Substitutions in a minibinder against the ribonuclease P protein component

The target is the ribonuclease P protein component from Prevotellaceae.

Target sequence: MVEKPSNSFPKQERICSKKLMDRLFNGRESHAMSAYPIRVIYRFETQEGGDDELPKAQVLMSVPKKCFKRAVKRNRVKRQMREAYRCNRHLLTAQVPENKSVLIAFVWLDAALYPTKEVAEKMKNLLQRISEKL

Starting minibinder: SNEEDLEFLLDLLLLLMSMIEEVLDEEEDEEDEDDDDEDGKEKAEIAEELSKELQKLRKQAIEGGIDSEELRDAIKKIFDAFFDIFLN

A model of the two together, with the target as the first chain:
């Protein structure tokens, strides 16, 4: 049996609705931080109990065209960030209380490709720092 | 501070630009692009217009030609237009 592909990302953990994106874009309760070349915009949510087993974090990965004109490179960086998140999200999700969750958008900032190991270290840095804001 | 608000709004603007660019990239990769996909063609035109407006807005914000309240309102309008069409 094949485990989930390395670049697979459950839909429940993705920000897929206008409502959730609008909450993130509110700006009033949303915050930003960086571990160059990754910047995050994030917001903590208070959850009502639900039967759907809502995830502790919902995320979006974004690589702007100004960083890379070719979609192949943008998709490569997006895969790097998704894999780094998947492998390290426990650093944040284990700390999120039962009645809370977090919305996070990750935005790439640099015009250069980075080694996968370095992307993972920046992701870990950000996830730990976000958890410290809980 | 007004400087911190502007930096945050530029972060939101960059995120929105990137999301719109992804939609445009996906529309360009359709192999069977002909006249029988009227809905996709209209959406691509709207996304392109929104992308151009965001680029102008970003330029204005960087050059100091728009205050943070005006920028927030403009970003919100483009956000609503994009998400009403593409995620709803």
């Amino acid at each position: 049996m094949v485990e989930k592909p390395s670049n697979s990302f459950p839909k429940q953990e993705r920000i897929c609705s206008k409502k959730l994106m609008d909450r993130l874009f509110n700006g009033r309760e949303s915050h930003a931080m960086s571990a160059y070349p990754i910047r995050v915009i994030y917001r903590f949510e208070t959850q009502e109990g639900g039967d759907d087993e809502l995830p502790k974090a919902q995320v979006l990965m974004s690589v702007p065209k100004k960083c890379f004109k070719r979609a192949v490179k943008r998709n490569r960086v997006k895969r790097q960030m998704r894999e780094a998140y998947r492998c390290n999200r426990h650093l944040l999700t284990a700390q999120v209380p039962e009645n809370k969750s977090v919305l996070i958008a990750f935005v790439w900032l640099d015009a250069a490709l980075y080694p996968t190991k370095e992307v993972a270290e920046k992701m870990k840095n950000l996830l730990q720092r976000i958890s410290e804001k809980l | 501070s007004n400087e911190e608000d502007l930096e945050f709004l530029l972060d939101l603007l960059l995120l929105l630009m990137s999301m719109i660019e992804e939609v445009l990239d996906e529309e360009e990769d359709e192999e069977d692009e002909d006249d029988d996909d009227e809905d996709g063609k209209e959406k691509a035109e709207i996304a392109e217009e929104l992308s151009k407006e965001l680029q102008k807005l970003r330029k204005q914000a960087i050059e100091g030609g728009i205050d943070s309240e005006e920028l927030r309102d403009a970003i919100k309008k483009i956000f609503d237009a994009f998400f009403d069409i593409f995620l709803n």

All structures here are computed, and every effect on binding is a judgment drawn from a model's assessment of the interface, not from measurement.

1. The mutant L12->I/L15->V is predicted to bind better than the starting design. Both substitutions lie in the binder's first helix. I12 keeps the leucine's contacts with target F25 and I41. The smaller V15 still meets target F25 and V107 but gives up I41, L60 and A105, while binder M19 now reaches F25. Compact, branched side chains may let the helix settle differently on this nonpolar patch, although neither substitution is tested alone. This mutant becomes the parent, the best design so far and the basis for further substitutions.

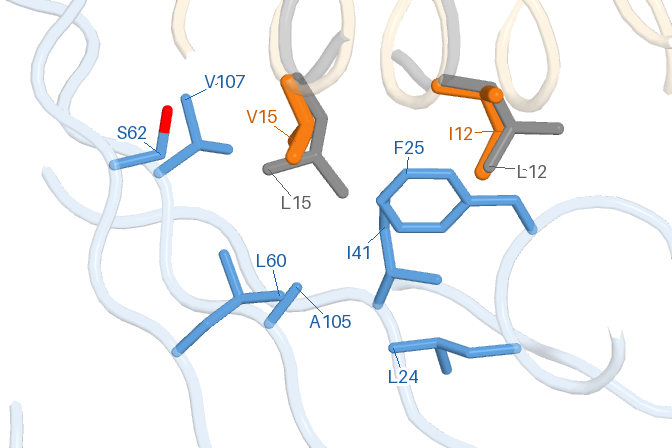
L12->I and L15->V near target F25, I41, L60 and V107, with old side chains in gray, new ones in orange and target residues in blue. In every panel, a dashed line is a polar contact in that particular model; some don't hold up in repeat predictions, and the text doesn't count them.

2. L14->P/D80->K scores far below the parent, and the model cannot place the binder reliably. In the parent, L14 of the first helix rests against target P64, K66 and V107, and D80 of the third forms a salt bridge with target K18. Proline lacks the amide hydrogen needed within a helix, and a lysine at 80 would face another positive charge. Either could account for the result.

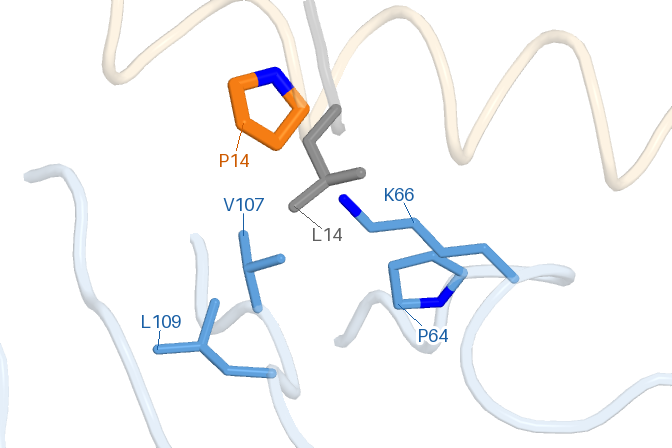
L14->P with target P64, K66, V107 and L109.

3. E69->D leaves predicted binding about the same. This residue of the binder's third helix forms a salt bridge with target R28, and aspartate preserves it despite being one methylene shorter. The parent is retained.

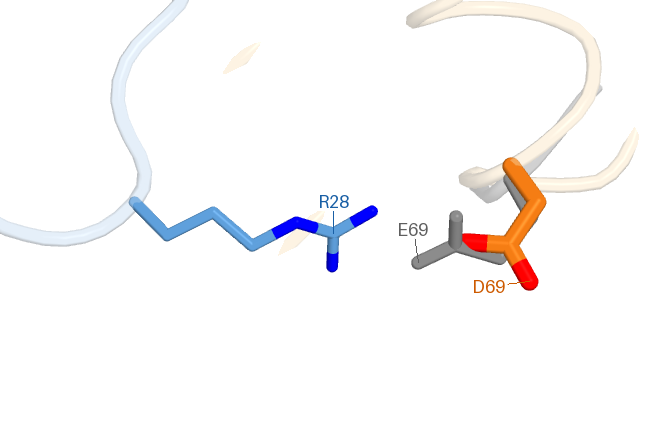
E69->D beside target R28.

4. The calculation strongly disfavors V15->D/F79->E, which yields no dependable model of the complex. Binder V15 and F79 approach target F25 from the first and third helices, and F79 also lies against target K18, M21 and D22. Carboxylates here would probably have to shed water against nonpolar surface, and E79 could also be repelled by target D22. The two effects cannot be separated.

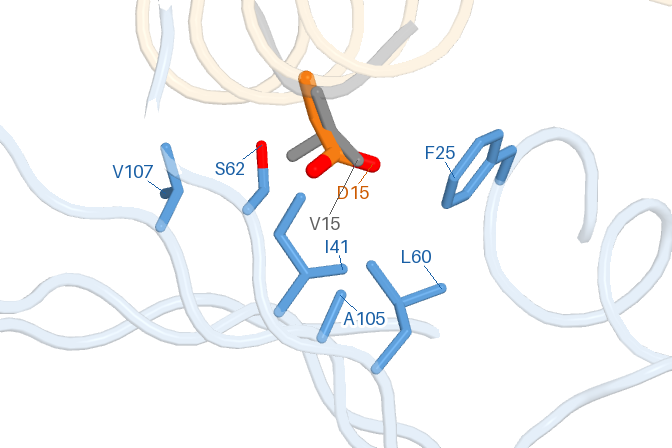
V15->D, laid onto the parent's pose, among target F25, I41, L60 and V107.

5. With E30->A, the score is essentially that of the parent, which stays in place. Neither glutamate nor alanine at this position in the binder's first helix makes a lasting contact with the target, so the lost charge has no evident partner to miss.

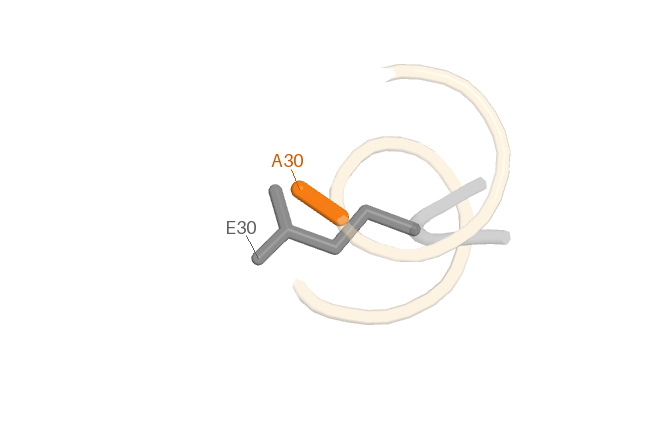
E30->A, with no target residue near enough to draw.

6. E69->K is neither favored nor disfavored and is not kept. Reversing the charge removes the salt bridge to target R28, and the lysine finds no regular partner. Binder R72 also loses touch with R28, and the hydrogen bond from binder S18 to target S62 disappears. These interactions seem to contribute little on balance.

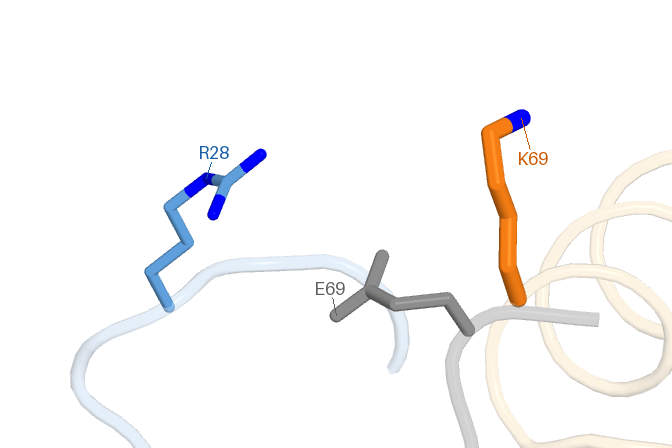
E69->K beside target R28.

7. S18->Y is predicted to bind worse than the parent. The serine, in the binder's first helix, hydrogen-bonds to target S62 and touches P64. Tyrosine forfeits that bond and lies against target P64 and V107. Binder V15 gains target I41, but binder L14 loses P64 and K66. Because mutant 6 loses the same hydrogen bond without penalty, the likelier cause is the bulky ring crowding its neighbor.

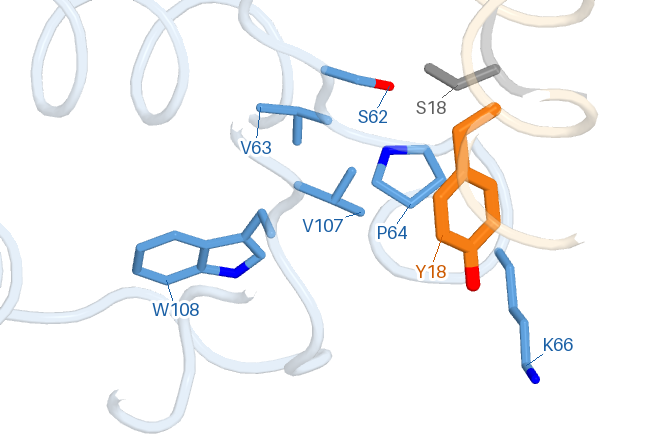
S18->Y with target S62, V63, P64, K66 and V107.

8. E69->P scores level with the parent and is set aside. The salt bridge to target R28 is lost, as is the bond between binder S18 and target S62, and proline makes no persistent contact. With aspartate, lysine and proline all tolerated, binder position 69 appears to matter little for recognition.

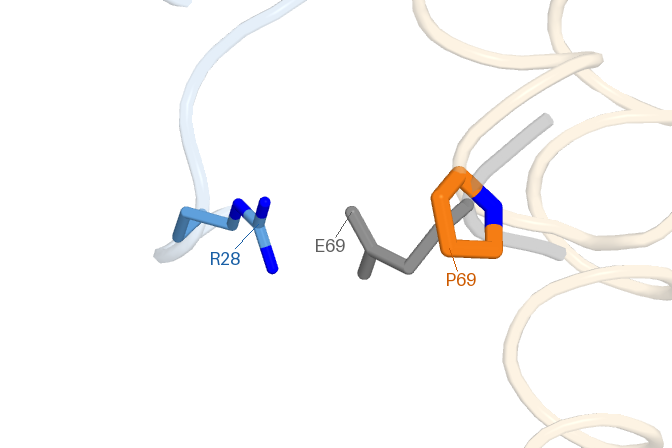
E69->P beside target R28.

9. The mutant F8->T/L14->R scores below the parent. In the binder's first helix, F8 covers target S30, H31 and I41, whereas threonine reaches only S30. R14 keeps target P64 and V107 and trades K66 for L109, but brings a positive charge close to target R39. New contacts from the binder's third helix to target S17, K18 and N26 do not make up the difference. Lost coverage, charge repulsion or both may be responsible.

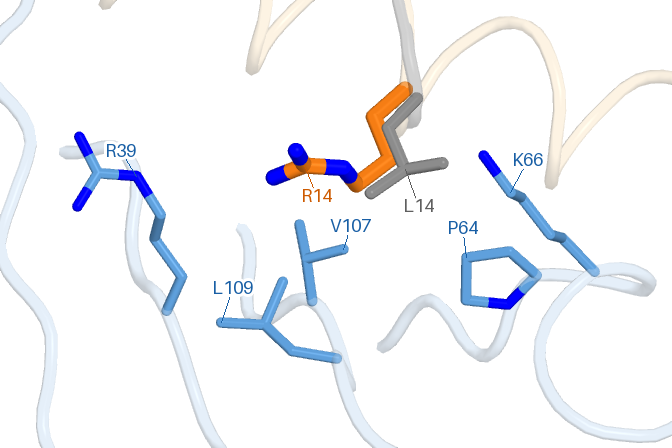
L14->R with target R39, P64, K66, V107 and L109.

10. F83->W is favored by the calculation and becomes the parent. Phenylalanine at this site in the binder's third helix lies against target K18 and M21. The larger indole keeps both and extends to the target loop residues C16 and S17, although binder M19 loses contact with M21. The gain probably comes from covering more surface where there is room for a larger ring.

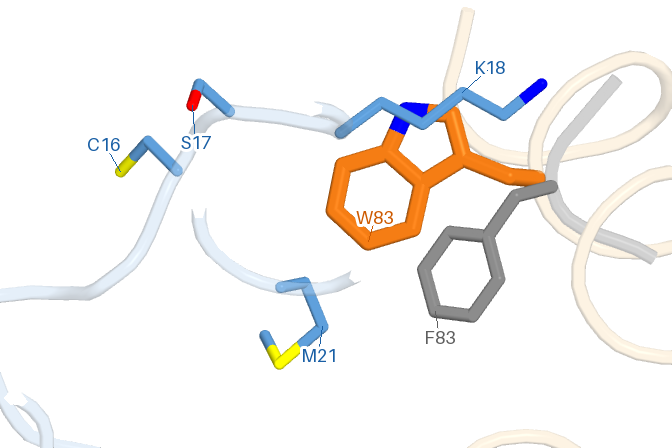
F83->W with target C16, S17, K18 and M21.

11. F8->M/S18->V is predicted to bind better than the parent and is carried forward. The flexible M8 keeps target S30 and H31, gives up I41, and adds G27 and A32. V18 exchanges hydrogen bonds to target S62 and the V63 backbone for close contact with S62, V63 and P64, which suggests that a small nonpolar group fits where tyrosine is too large. Elsewhere, binder R72 gains a hydrogen bond to the backbone of target N26 as binder K76 leaves that residue. Binder V15 shifts from target V107 to A105, and I12 loses target I41. The credit cannot be assigned to either substitution alone.

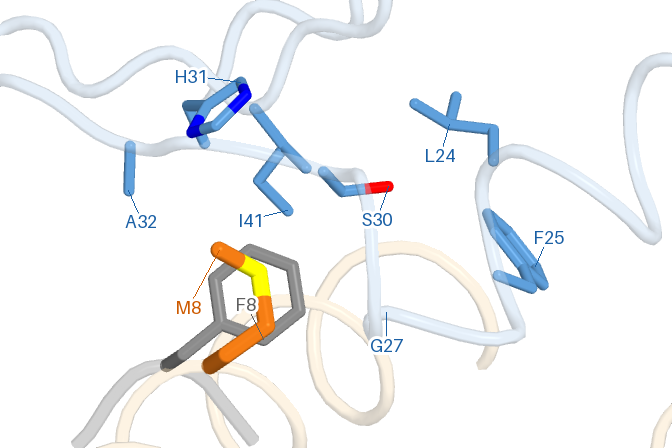
F8->M with target F25, G27, S30, H31, A32 and I41.

12. E7->A makes no appreciable difference to predicted binding and is not adopted. Although it adjoins M8 in the binder's first helix, position 7 has no stable contact with the target as either residue. Binder W83 touches target C16 here, a contact that comes and goes between models.

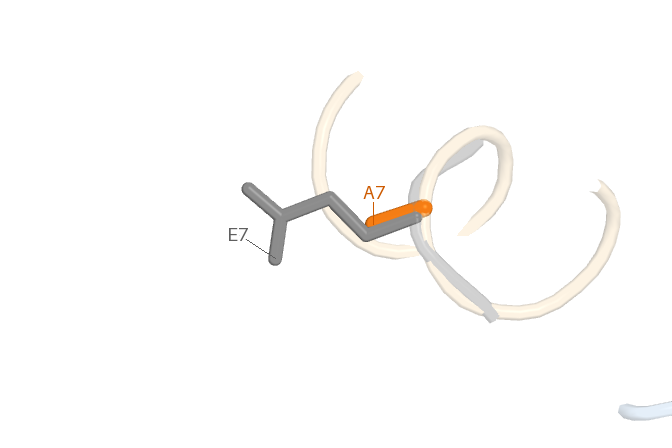
E7->A, with no target residue near enough to draw.

13. E26->P/A74->G scores on a par with the parent, which is retained. These positions, in the binder's first and third helices, do not engage the target before or after substitution. Binder D25 loses its salt bridge to target K65, while V15 gains target L60 and W83 touches C16. Proline and glycine generally destabilize helices, so an unchanged interface score need not mean an equally stable fold.

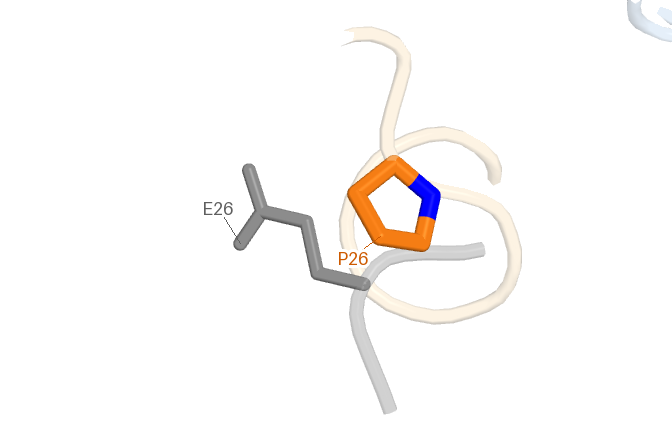
E26->P, with no target residue near enough to draw.

14. E22->F/R72->E is predicted to bind far worse, and its placement on the target is uncertain. In the parent, E22 of the first helix pairs with target K78. R72 of the third lies along target N26 and R28 and hydrogen-bonds to the N26 backbone. Glutamate at 72 might be expected to relieve repulsion from R28, but it cannot donate that bond, and phenylalanine at 22 cannot form a salt bridge. Which change matters more is unresolved.

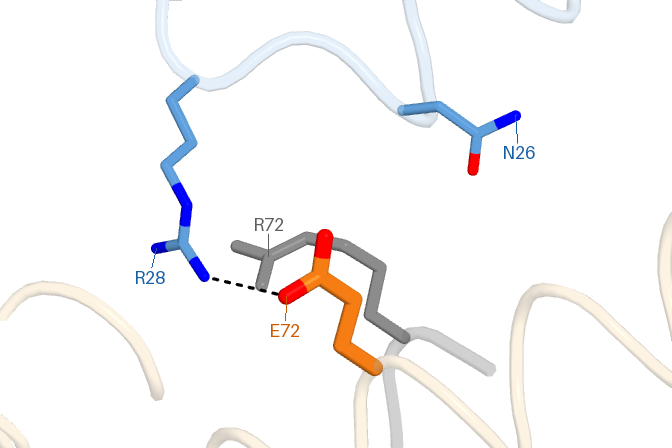
R72->E with target N26 and R28.

15. The calculation does not distinguish K56->E/I75->M from the parent, and neither substitution is kept. Position 56, in the binder's second helix, and position 75, in its third, have no consistent target contact in either design. Binder I12 regains target I41 and W83 touches target C16, without evident benefit.

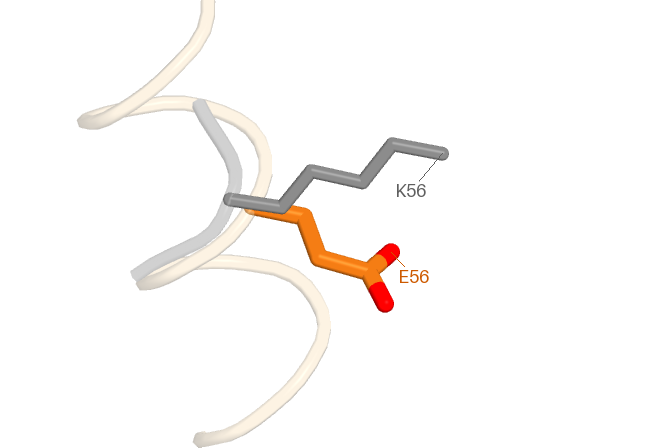
K56->E, with no target residue near enough to draw.

16. L16->M/D84->S is disfavored relative to the parent. Methionine in the binder's first helix preserves the leucine's contact with target F25. Serine in the third helix gives up the salt bridge from D84 to target K18 and makes nothing in its place. The lost charge pair is the more visible explanation, though a poorer fit of methionine is not excluded.

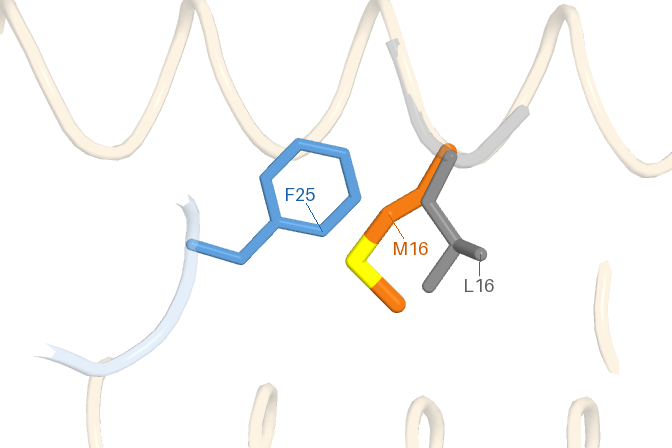
L16->M beside target F25.

17. E26->P, now on its own, scores about the same as the parent and is not retained. Neither side chain at this position in the binder's first helix engages the target, and the only addition is a contact between binder M19 and target M21. Taken with mutant 13, this suggests that A74->G is also close to neutral.

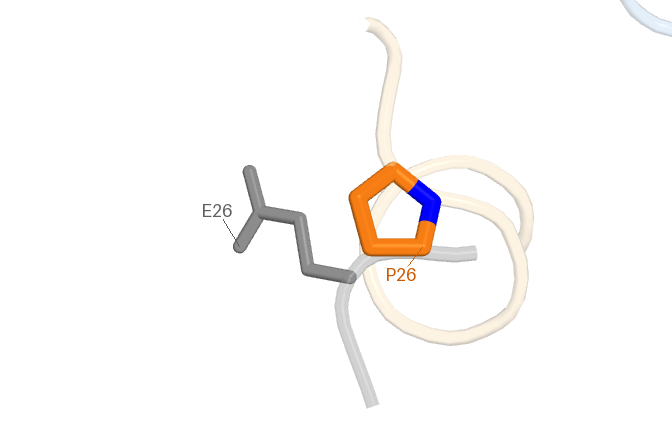
E26->P alone, with no target residue near enough to draw.

The best design overall is mutant 11, which carries F8->M/L12->I/L15->V/S18->V/F83->W. It is predicted to bind far better than the starting design, and its interface is modelled with confidence.

Final sequence: SNEEDLEMLLDILLVLMVMIEEVLDEEEDEEDEDDDDEDGKEKAEIAEELSKELQKLRKQAIEGGIDSEELRDAIKKIFDAFWDIFLN

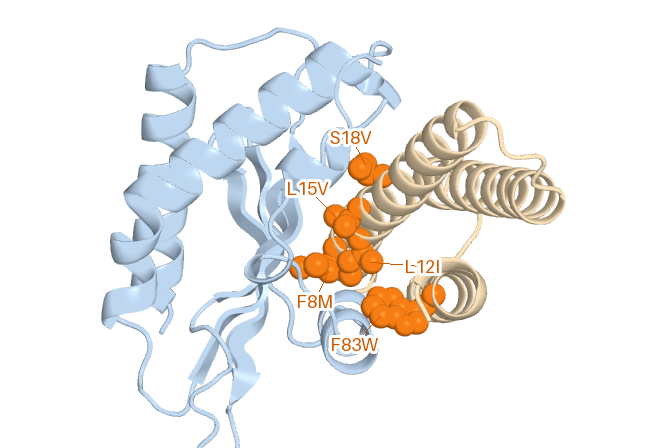
The final complex, with the target in pale blue, the binder in pale orange and the side chains that differ from the start as orange spheres.

The predictions favor a binder whose first and third helices form a nonpolar center around target F25, using I12, V15, L16, M19 and F79. Side-chain size appears to matter site by site. The favored designs have compact branched residues at binder positions 12, 15 and 18, the last against target S62, V63 and P64. They keep L14 against target P64 and V107 and place a flexible methionine at 8 along target G27 and S30 to A32. At binder position 83, beside target S17, K18 and M21, tryptophan is preferred to phenylalanine, and this is the only gain traced to a single substitution.

Around this center, the best model meets a largely basic surface with acidic side chains. Binder D11 pairs with target R39, E22 with K78, D25 with K65 and R74, and both D80 and D84 with K18, while binder E21 hydrogen-bonds to the backbone of target K65. Binder K76 pairs with target D22, and binder R72 reaches the backbone of target N26. None of these is tested in isolation, but every mutant that replaces E22, R72, D80 or D84 scores lower.

The calculations argue against a bulky ring at binder position 18. On the evidence of paired substitutions, they also caution against charges at 15 and 79, proline or arginine at 14, a short side chain at 8, and lysine facing target K18. Binder positions 7, 26, 30, 56, 69, 74 and 75 tolerate the substitutions tried but offer no predicted gain.